The starting design is a 75-residue minibinder that rests two helices against a loop-rich, largely acidic surface of its target, an SMI1/KNR4 family protein from Streptomyces.

Target sequence: MSEQDQVEVAFDRVGAWLRKHAPMSYQALGAPASEAEIAATEAGMHVAFPGELRALLGLHNGTEWCEVEGDEEGELNPAAFLPHGALYSLEQMRQAHTLYANPGPGIGDAALRTRVPWAGDDDGFYGLYVDTEGGQVGRFSNPPEFWPLPYGTITGYLTAVADCLESGHGPFAEDPHKVPGLAAGCLLWERPGGTAPASVEWVPVR

Starting design: VSSDERSFRFFVSKIEQLIEKLRSSSGSPSSPRRVKKLKRRLRASLRRLRRRYPGSDNRPELEDLARRVERALER

Folding the sequences together gives this model.
Amino acid sequence: MSEQDQVEVAFDRVGAWLRKHAPMSYQALGAPASEAEIAATEAGMHVAFPGELRALLGLHNGTEWCEVEGDEEGELNPAAFLPHGALYSLEQMRQAHTLYANPGPGIGDAALRTRVPWAGDDDGFYGLYVDTEGGQVGRFSNPPEFWPLPYGTITGYLTAVADCLESGHGPFAEDPHKVPGLAAGCLLWERPGGTAPASVEWVPVR
Amino acid sequence: VSSDERSFRFFVSKIEQLIEKLRSSSGSPSSPRRVKKLKRRLRASLRRLRRRYPGSDNRPELEDLARRVERALER
């Protein structure tokens, strides 16, 4: 099975779970990116995306916030259904990557360029990168700092998410130390003992 | 300037940018959805700052920023 097929299988497991249990989060999935859109973004960022990232974008060009019935204050983000945030669109990837402009000591230009953000918060404060050299997934924060994650590639990360959702067990114990739950049709990951939005009831996945 | 202070200033600057985007969008006929999205981003960003710098809850700058965020959300 190709790397592209493996990413698609892993994401289909997450998508199937969302469709069944978190329909507002499922609804947040964007339309596929075209090959032309992907290529234009690669050119503008001066990188070649790993094949797994291209495959994921071919399924969905990120996610979109949408209004949630029963969330009158707009506190929920149905798109943020991963432990580390929402899948980025091509535009969000480029914008978050641009924020790497003021790195801490010891981070060279090559590391800034080759670590492509592919999921995170709306404003690029933190999220997930994939390294174009070898496909390793890690987390980033801005100003830029990087930490590899123990899930391997995008396939490995998405497989871990699917396993967690389907079993109802195990937070992401190492990072971000969160457990999955449901609030108003959205999948929302919370820290043990954390505070879910006060306007809606959050129920852990069991 | 420490790495921690540099990170704090980055968050403050981004939150101030969101406040300005919300202010400039207020009164615009085009985008109640955009205003609601900006408000959510603003609340989430402040919450993240407080979580990232828990000892900073007593910083005058964070308290002042929280009041400015609250005023912007009331718009």

From the binder's first helix, F10, F11 and K14 gather around target F125. From the second, R33, K36, K37 and R40 lie against target W65, while R40, R41 and R48 form salt bridges with target D122, D123 and D121, respectively. All structures and binding effects here are computed, and only experiments could confirm them. Each round makes swaps in the template, the best binder so far, and is compared with it.

What happens with L to N at position 18 and R to W at position 48? Predicted binding is essentially unchanged, so neither swap is kept. N18 hydrogen-bonds to target D123, which leucine only touched. W48 gives up the salt bridge to target D121 and the hydrogen bond to Y126, and lies against the target's F125 and Y126 rings. The gains and losses may cancel.

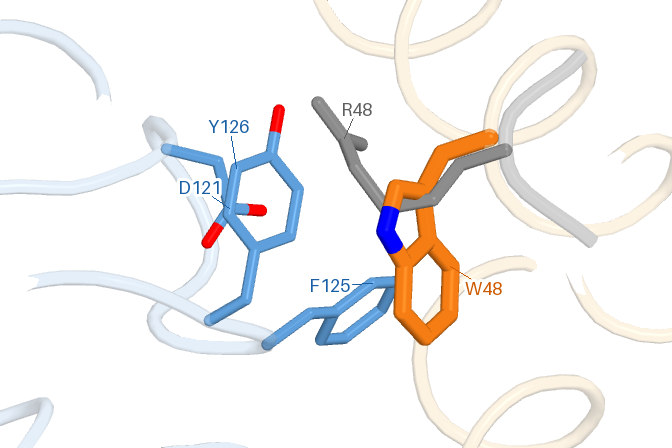
R to W at position 48, with the old side chain in gray, the new one in orange, and target D121, F125 and Y126 in blue. Throughout, dashed lines are the polar contacts of just the one model drawn; the text follows the consensus of the predictions, so the two can differ.

How does the design fare with F to L at position 11 and R to K at position 41? It is predicted to bind far worse. In the template, F11 touches target F125, and R41 lies against target D122 while pairing with D123. The variant cannot be placed reliably, and this round alone cannot separate the two swaps.

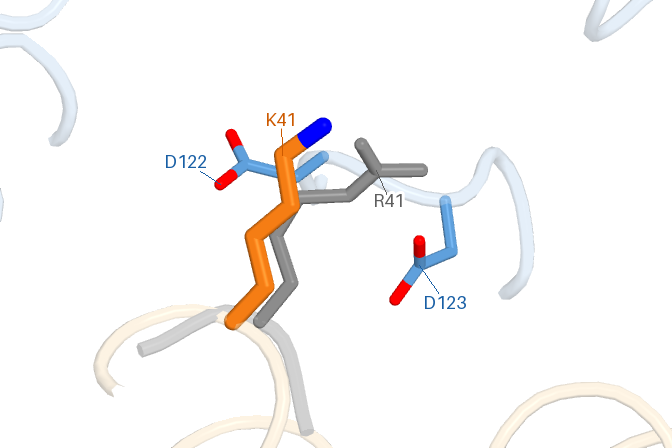
R to K at position 41, beside target D122 and D123.

What about R to K at position 41 by itself? Predicted binding is again greatly reduced, with no dependable pose, so this swap is enough to do the damage. Lysine keeps the charge, which suggests that the target's aspartates need arginine's longer reach or its broad, hydrogen-bonding guanidinium group.

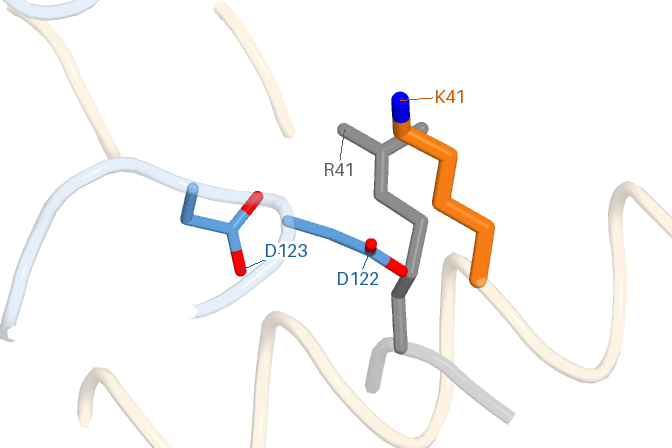
Target D122 and D123 with the swap of R to K at position 41.

What follows from F to H at position 10 and S to M at position 45? The pair is predicted to be strongly deleterious, and the binder's placement becomes uncertain. The template's F10 nestles among target L99, F125, N142 and P143, while its S45 sits against F125. Histidine may be too polar or methionine too bulky, but neither is tested alone.

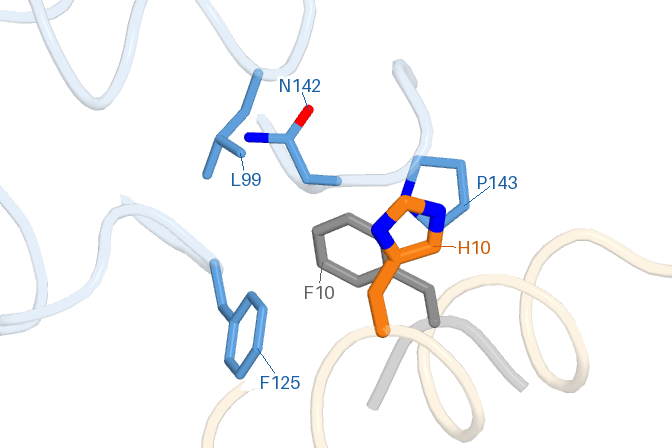
F to H at position 10, among target L99, F125, N142 and P143.

And if the swaps are F to L at position 10 and F to Y at position 11? Predicted binding is reduced. L10 still touches target F125 and N142 but no longer reaches L99 or P143. Y11 stays against target F125, and binder L18 leaves target D123. A less well filled pocket is a plausible cause, though tyrosine's added hydroxyl could also matter.

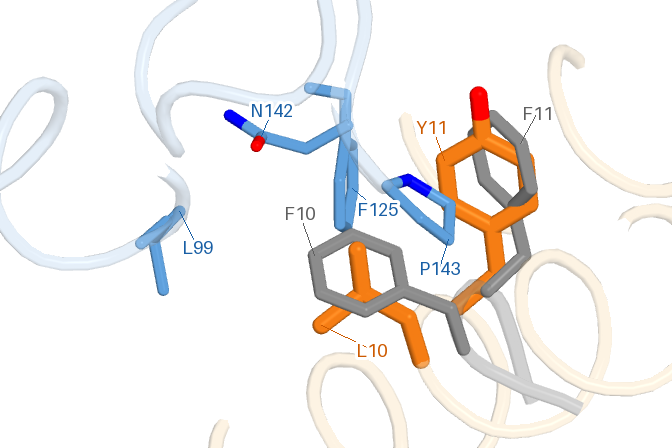
F to L at position 10 and F to Y at position 11, with target L99, F125, N142 and P143.

What does S do in the swap of R to S at position 40? The variant scores below the template in predicted binding. Arginine stretches along target W65, G74, E75 and N77 and forms a salt bridge with D122. Serine retains only W65 and G74, hydrogen-bonding to the latter's backbone. Contacts elsewhere come and go, apparently without making up for the lost reach.

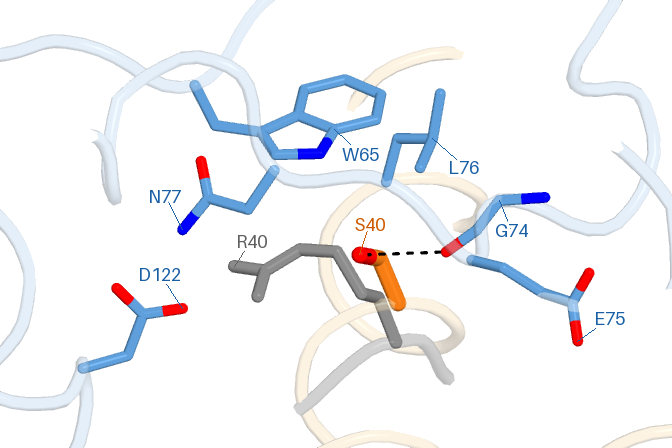
R to S at position 40, near target W65, G74, E75, N77 and D122.

How do R to K at position 40 and R to N at position 41 work together? Predicted binding falls far below the template's. Both arginines that pair with target D122 and D123 are gone, and no trustworthy pose shows what replaces their contacts. The result fits the sensitivity of position 41, although either swap could contribute.

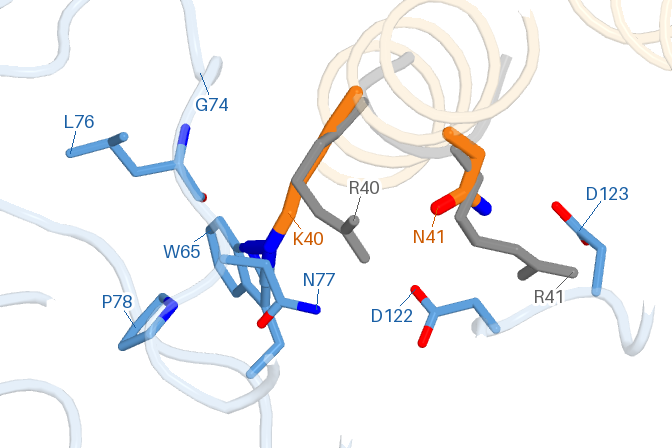
R to K at position 40 and R to N at position 41, with target W65, N77, D122 and D123.

Does K to Y at position 37 make a difference? It is predicted to be about neutral and is not carried forward. Tyrosine leans on target W65 as lysine did, but the binder shifts. Its F10 loses target F125, N142 and P143, while its F11 picks up target L99, D123 and G124. Similar outcomes can thus hide different arrangements.

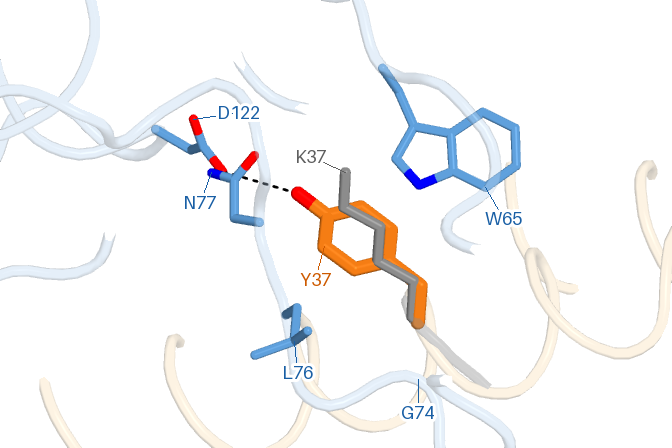
K to Y at position 37 near target W65, L76 and N77, with the old binder laid onto the new pose.

What comes of S to V at position 3 and K to M at position 36? The design is predicted to bind worse, and its pose is unresolved. In the template, S3 only grazes target E145, whereas K36 touches target W65 and G74 and pairs with E67. Losing that charge pair seems the likelier cause, though the round does not isolate it.

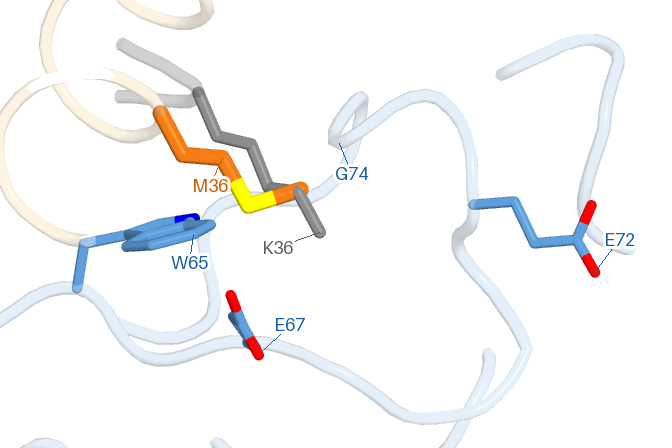
K to M at position 36, beside target W65, E67, E72 and G74.

Where do R to F at position 6 and R to V at position 43 lead? Predicted binding is sharply reduced. R6 had skimmed the target loop from N102 to P105, and R43 had hydrogen-bonded to the backbone of target E73. Removing positive charge near an acidic surface may hurt, but without a reliable pose the contacts cannot settle it.

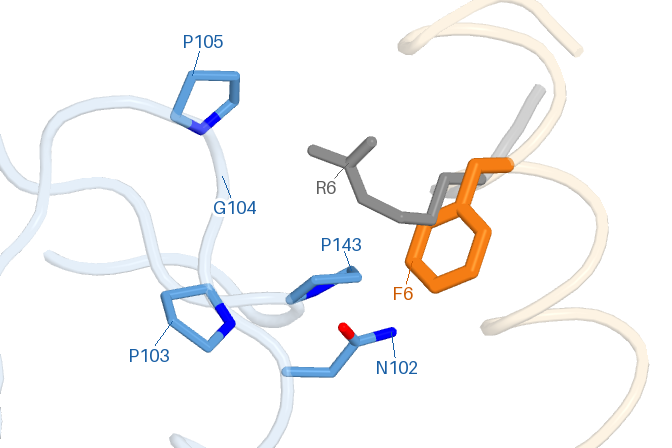
R to F at position 6 near target N102 to P105 and P143, with the variant laid onto the earlier design's pose.

What is the effect of R to K at position 40 alone? It is predicted to be highly deleterious, and no convincing placement emerges. Charge alone evidently cannot replace arginine's fit along target W65 and N77 and its pairing with D122. The contacts do not explain why lysine fares even worse than serine.

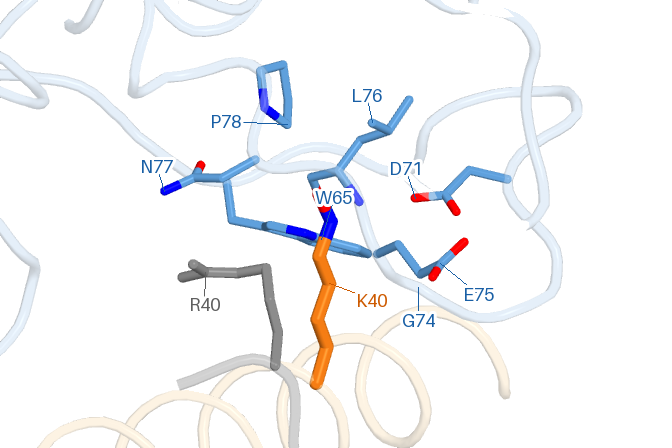
R to K at position 40, with target W65, G74, E75 and N77.

How about K to R at position 14? Predicted binding is improved, and this variant becomes the template. Lysine merely touched target F125. Arginine keeps that contact, reaches target L99, and engages D123 through both a salt bridge and a backbone hydrogen bond. Its flat guanidinium group probably suits a spot where hydrophobic and acidic surfaces meet.

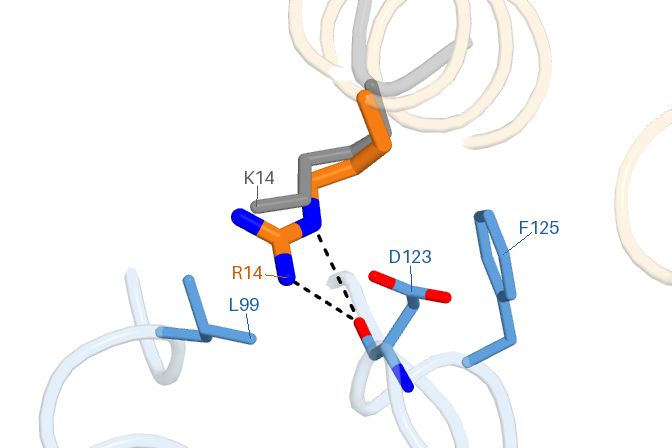
K to R at position 14, among target L99, D123 and F125.

What do R to K at position 33 and R to L at position 48 bring? The design is predicted to bind better, and both swaps join R14 in the template. K33 stays against target W65 but loses the hydrogen bond to its backbone. By this stage R48 touches target D121, F125 and Y126 without its original salt bridge or hydrogen bond, and leucine keeps the same neighbours. A hydrophobic side chain may suit those rings better, but the credit cannot be divided between the swaps.

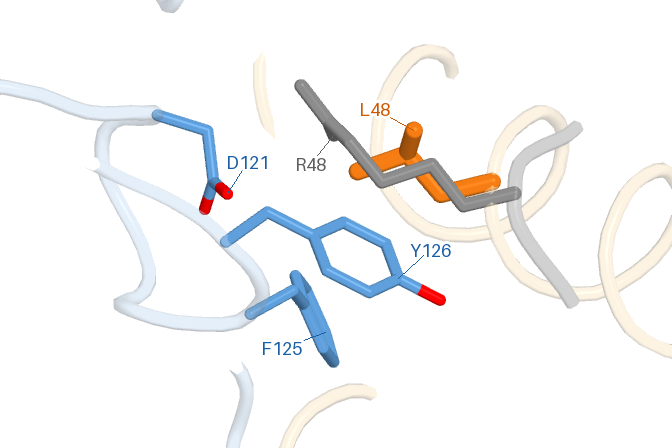
R to L at position 48, against target D121, F125 and Y126.

How does this template respond to R to S at position 14? Predicted binding is reduced. Serine still touches target F125 but loses L99 and the polar links to D123, supporting the idea that these contacts make arginine useful here.

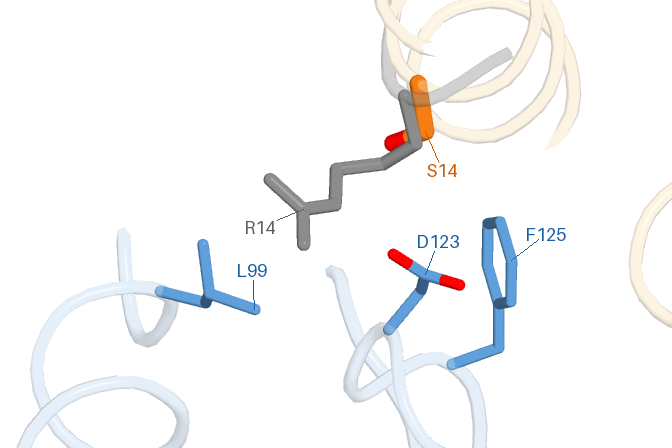
R to S at position 14, with target L99, D123 and F125.

Does S to R at position 3 change the picture? Predicted binding stays about level, and the template stands. Arginine forms a salt bridge with target E145, which serine scarcely reached. Such a pair near the chain's end may be too mobile or exposed to water to add much.

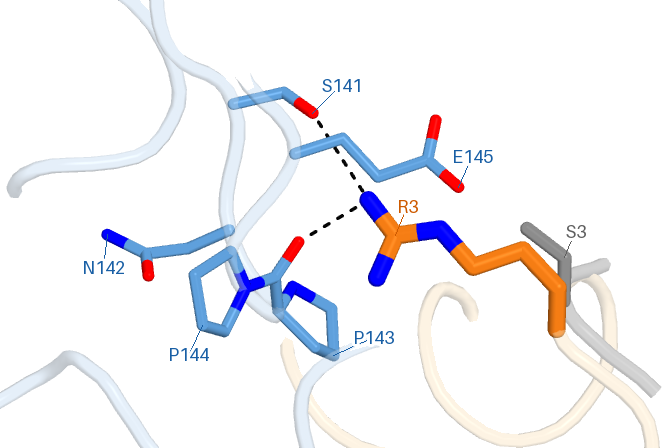
S to R at position 3, beside target S141 to E145.

What if S to R at position 3 comes with R to M at position 40? The combination is predicted to be roughly neutral and is not kept. R3 again pairs with target E145. M40 holds target W65 and N77 but loses G74, E75 and the D122 salt bridge. Long, uncharged methionine may supply enough packing to stand in for arginine, although the accompanying swap and newer template cloud any comparison with serine or lysine.

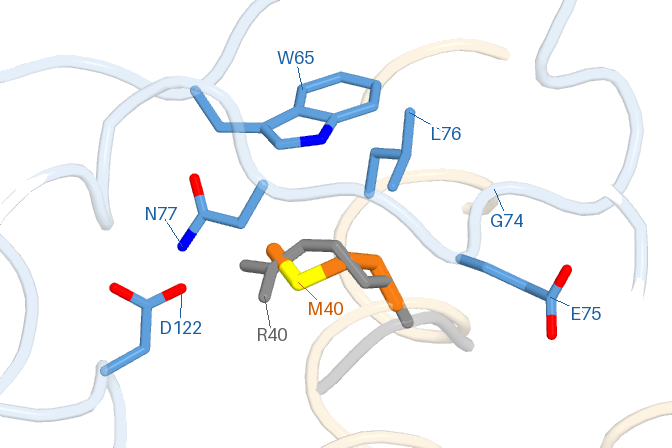
R to M at position 40, near target W65, G74, E75, N77 and D122.

How do F to W at position 11 and L to V at position 48 turn out? The variant scores far below the template in predicted binding. W11 keeps target F125 but loses Y126, while V48 keeps target Y126 but loses D121 and F125. Binder R14 also loses its salt bridge to target D123. Enlarging one side chain while shortening the other probably spoils the fit around the rings.

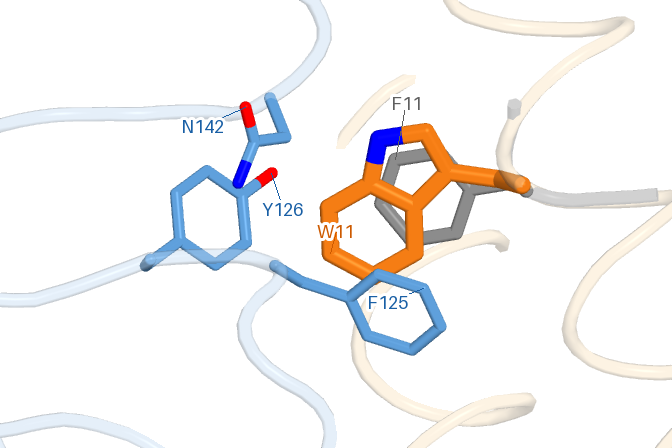
F to W at position 11, with target F125, Y126 and N142.

What results from K to G at position 36? The design is predicted to bind much worse. Lysine lay against target W65, E73 and G74, paired with E67 and hydrogen-bonded to the E72 backbone. Glycine leaves only a glancing contact with W65, and its flexibility may also loosen the binder's helix.

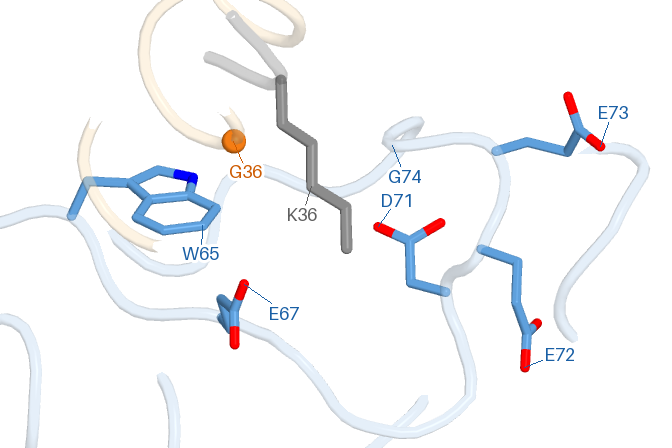
K to G at position 36, with target W65, E67 and D71 to G74.

The best design overall comes from round 13 and carries K to R at position 14, R to K at position 33 and R to L at position 48. It has a confidently modelled interface and is predicted to bind far better than the start.

Final design: VSSDERSFRFFVSRIEQLIEKLRSSSGSPSSPKRVKKLKRRLRASLRLLRRRYPGSDNRPELEDLARRVERALER

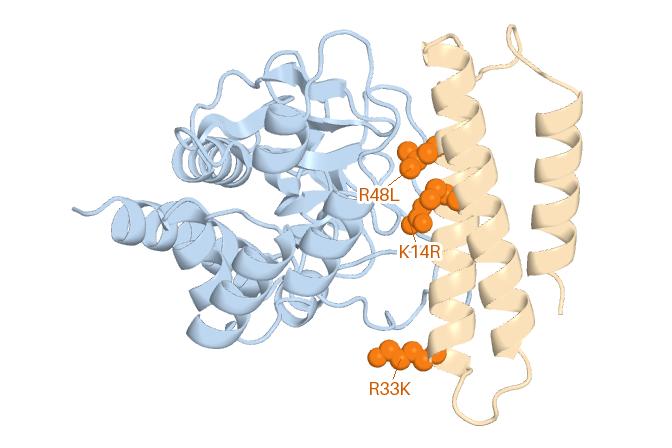
The final complex, with the target in pale blue, the binder in pale orange and the side chains that differ from the start as orange spheres.

Against this target, the predictions favor close hydrophobic packing around its F125 and Y126, supplied by binder F10, F11 and L48. They also favor long basic side chains facing its acidic loops: arginine at binder positions 14 and 41 for target D123, and lysine at position 36 for target E67. Binder position 40 appears to need extended packing along target W65 and N77, with arginine the best supported choice and methionine a possible alternative.

The predictions argue against lysine at binder positions 40 and 41, very small residues at 14, 36 and 40, and the paired swaps that replaced F10 or F11. Positions 3, 18 and 37 each accept at least one substitute without a predicted gain. Overall, the models favor positive charge when the side chain carrying it has the reach and shape to fit its site.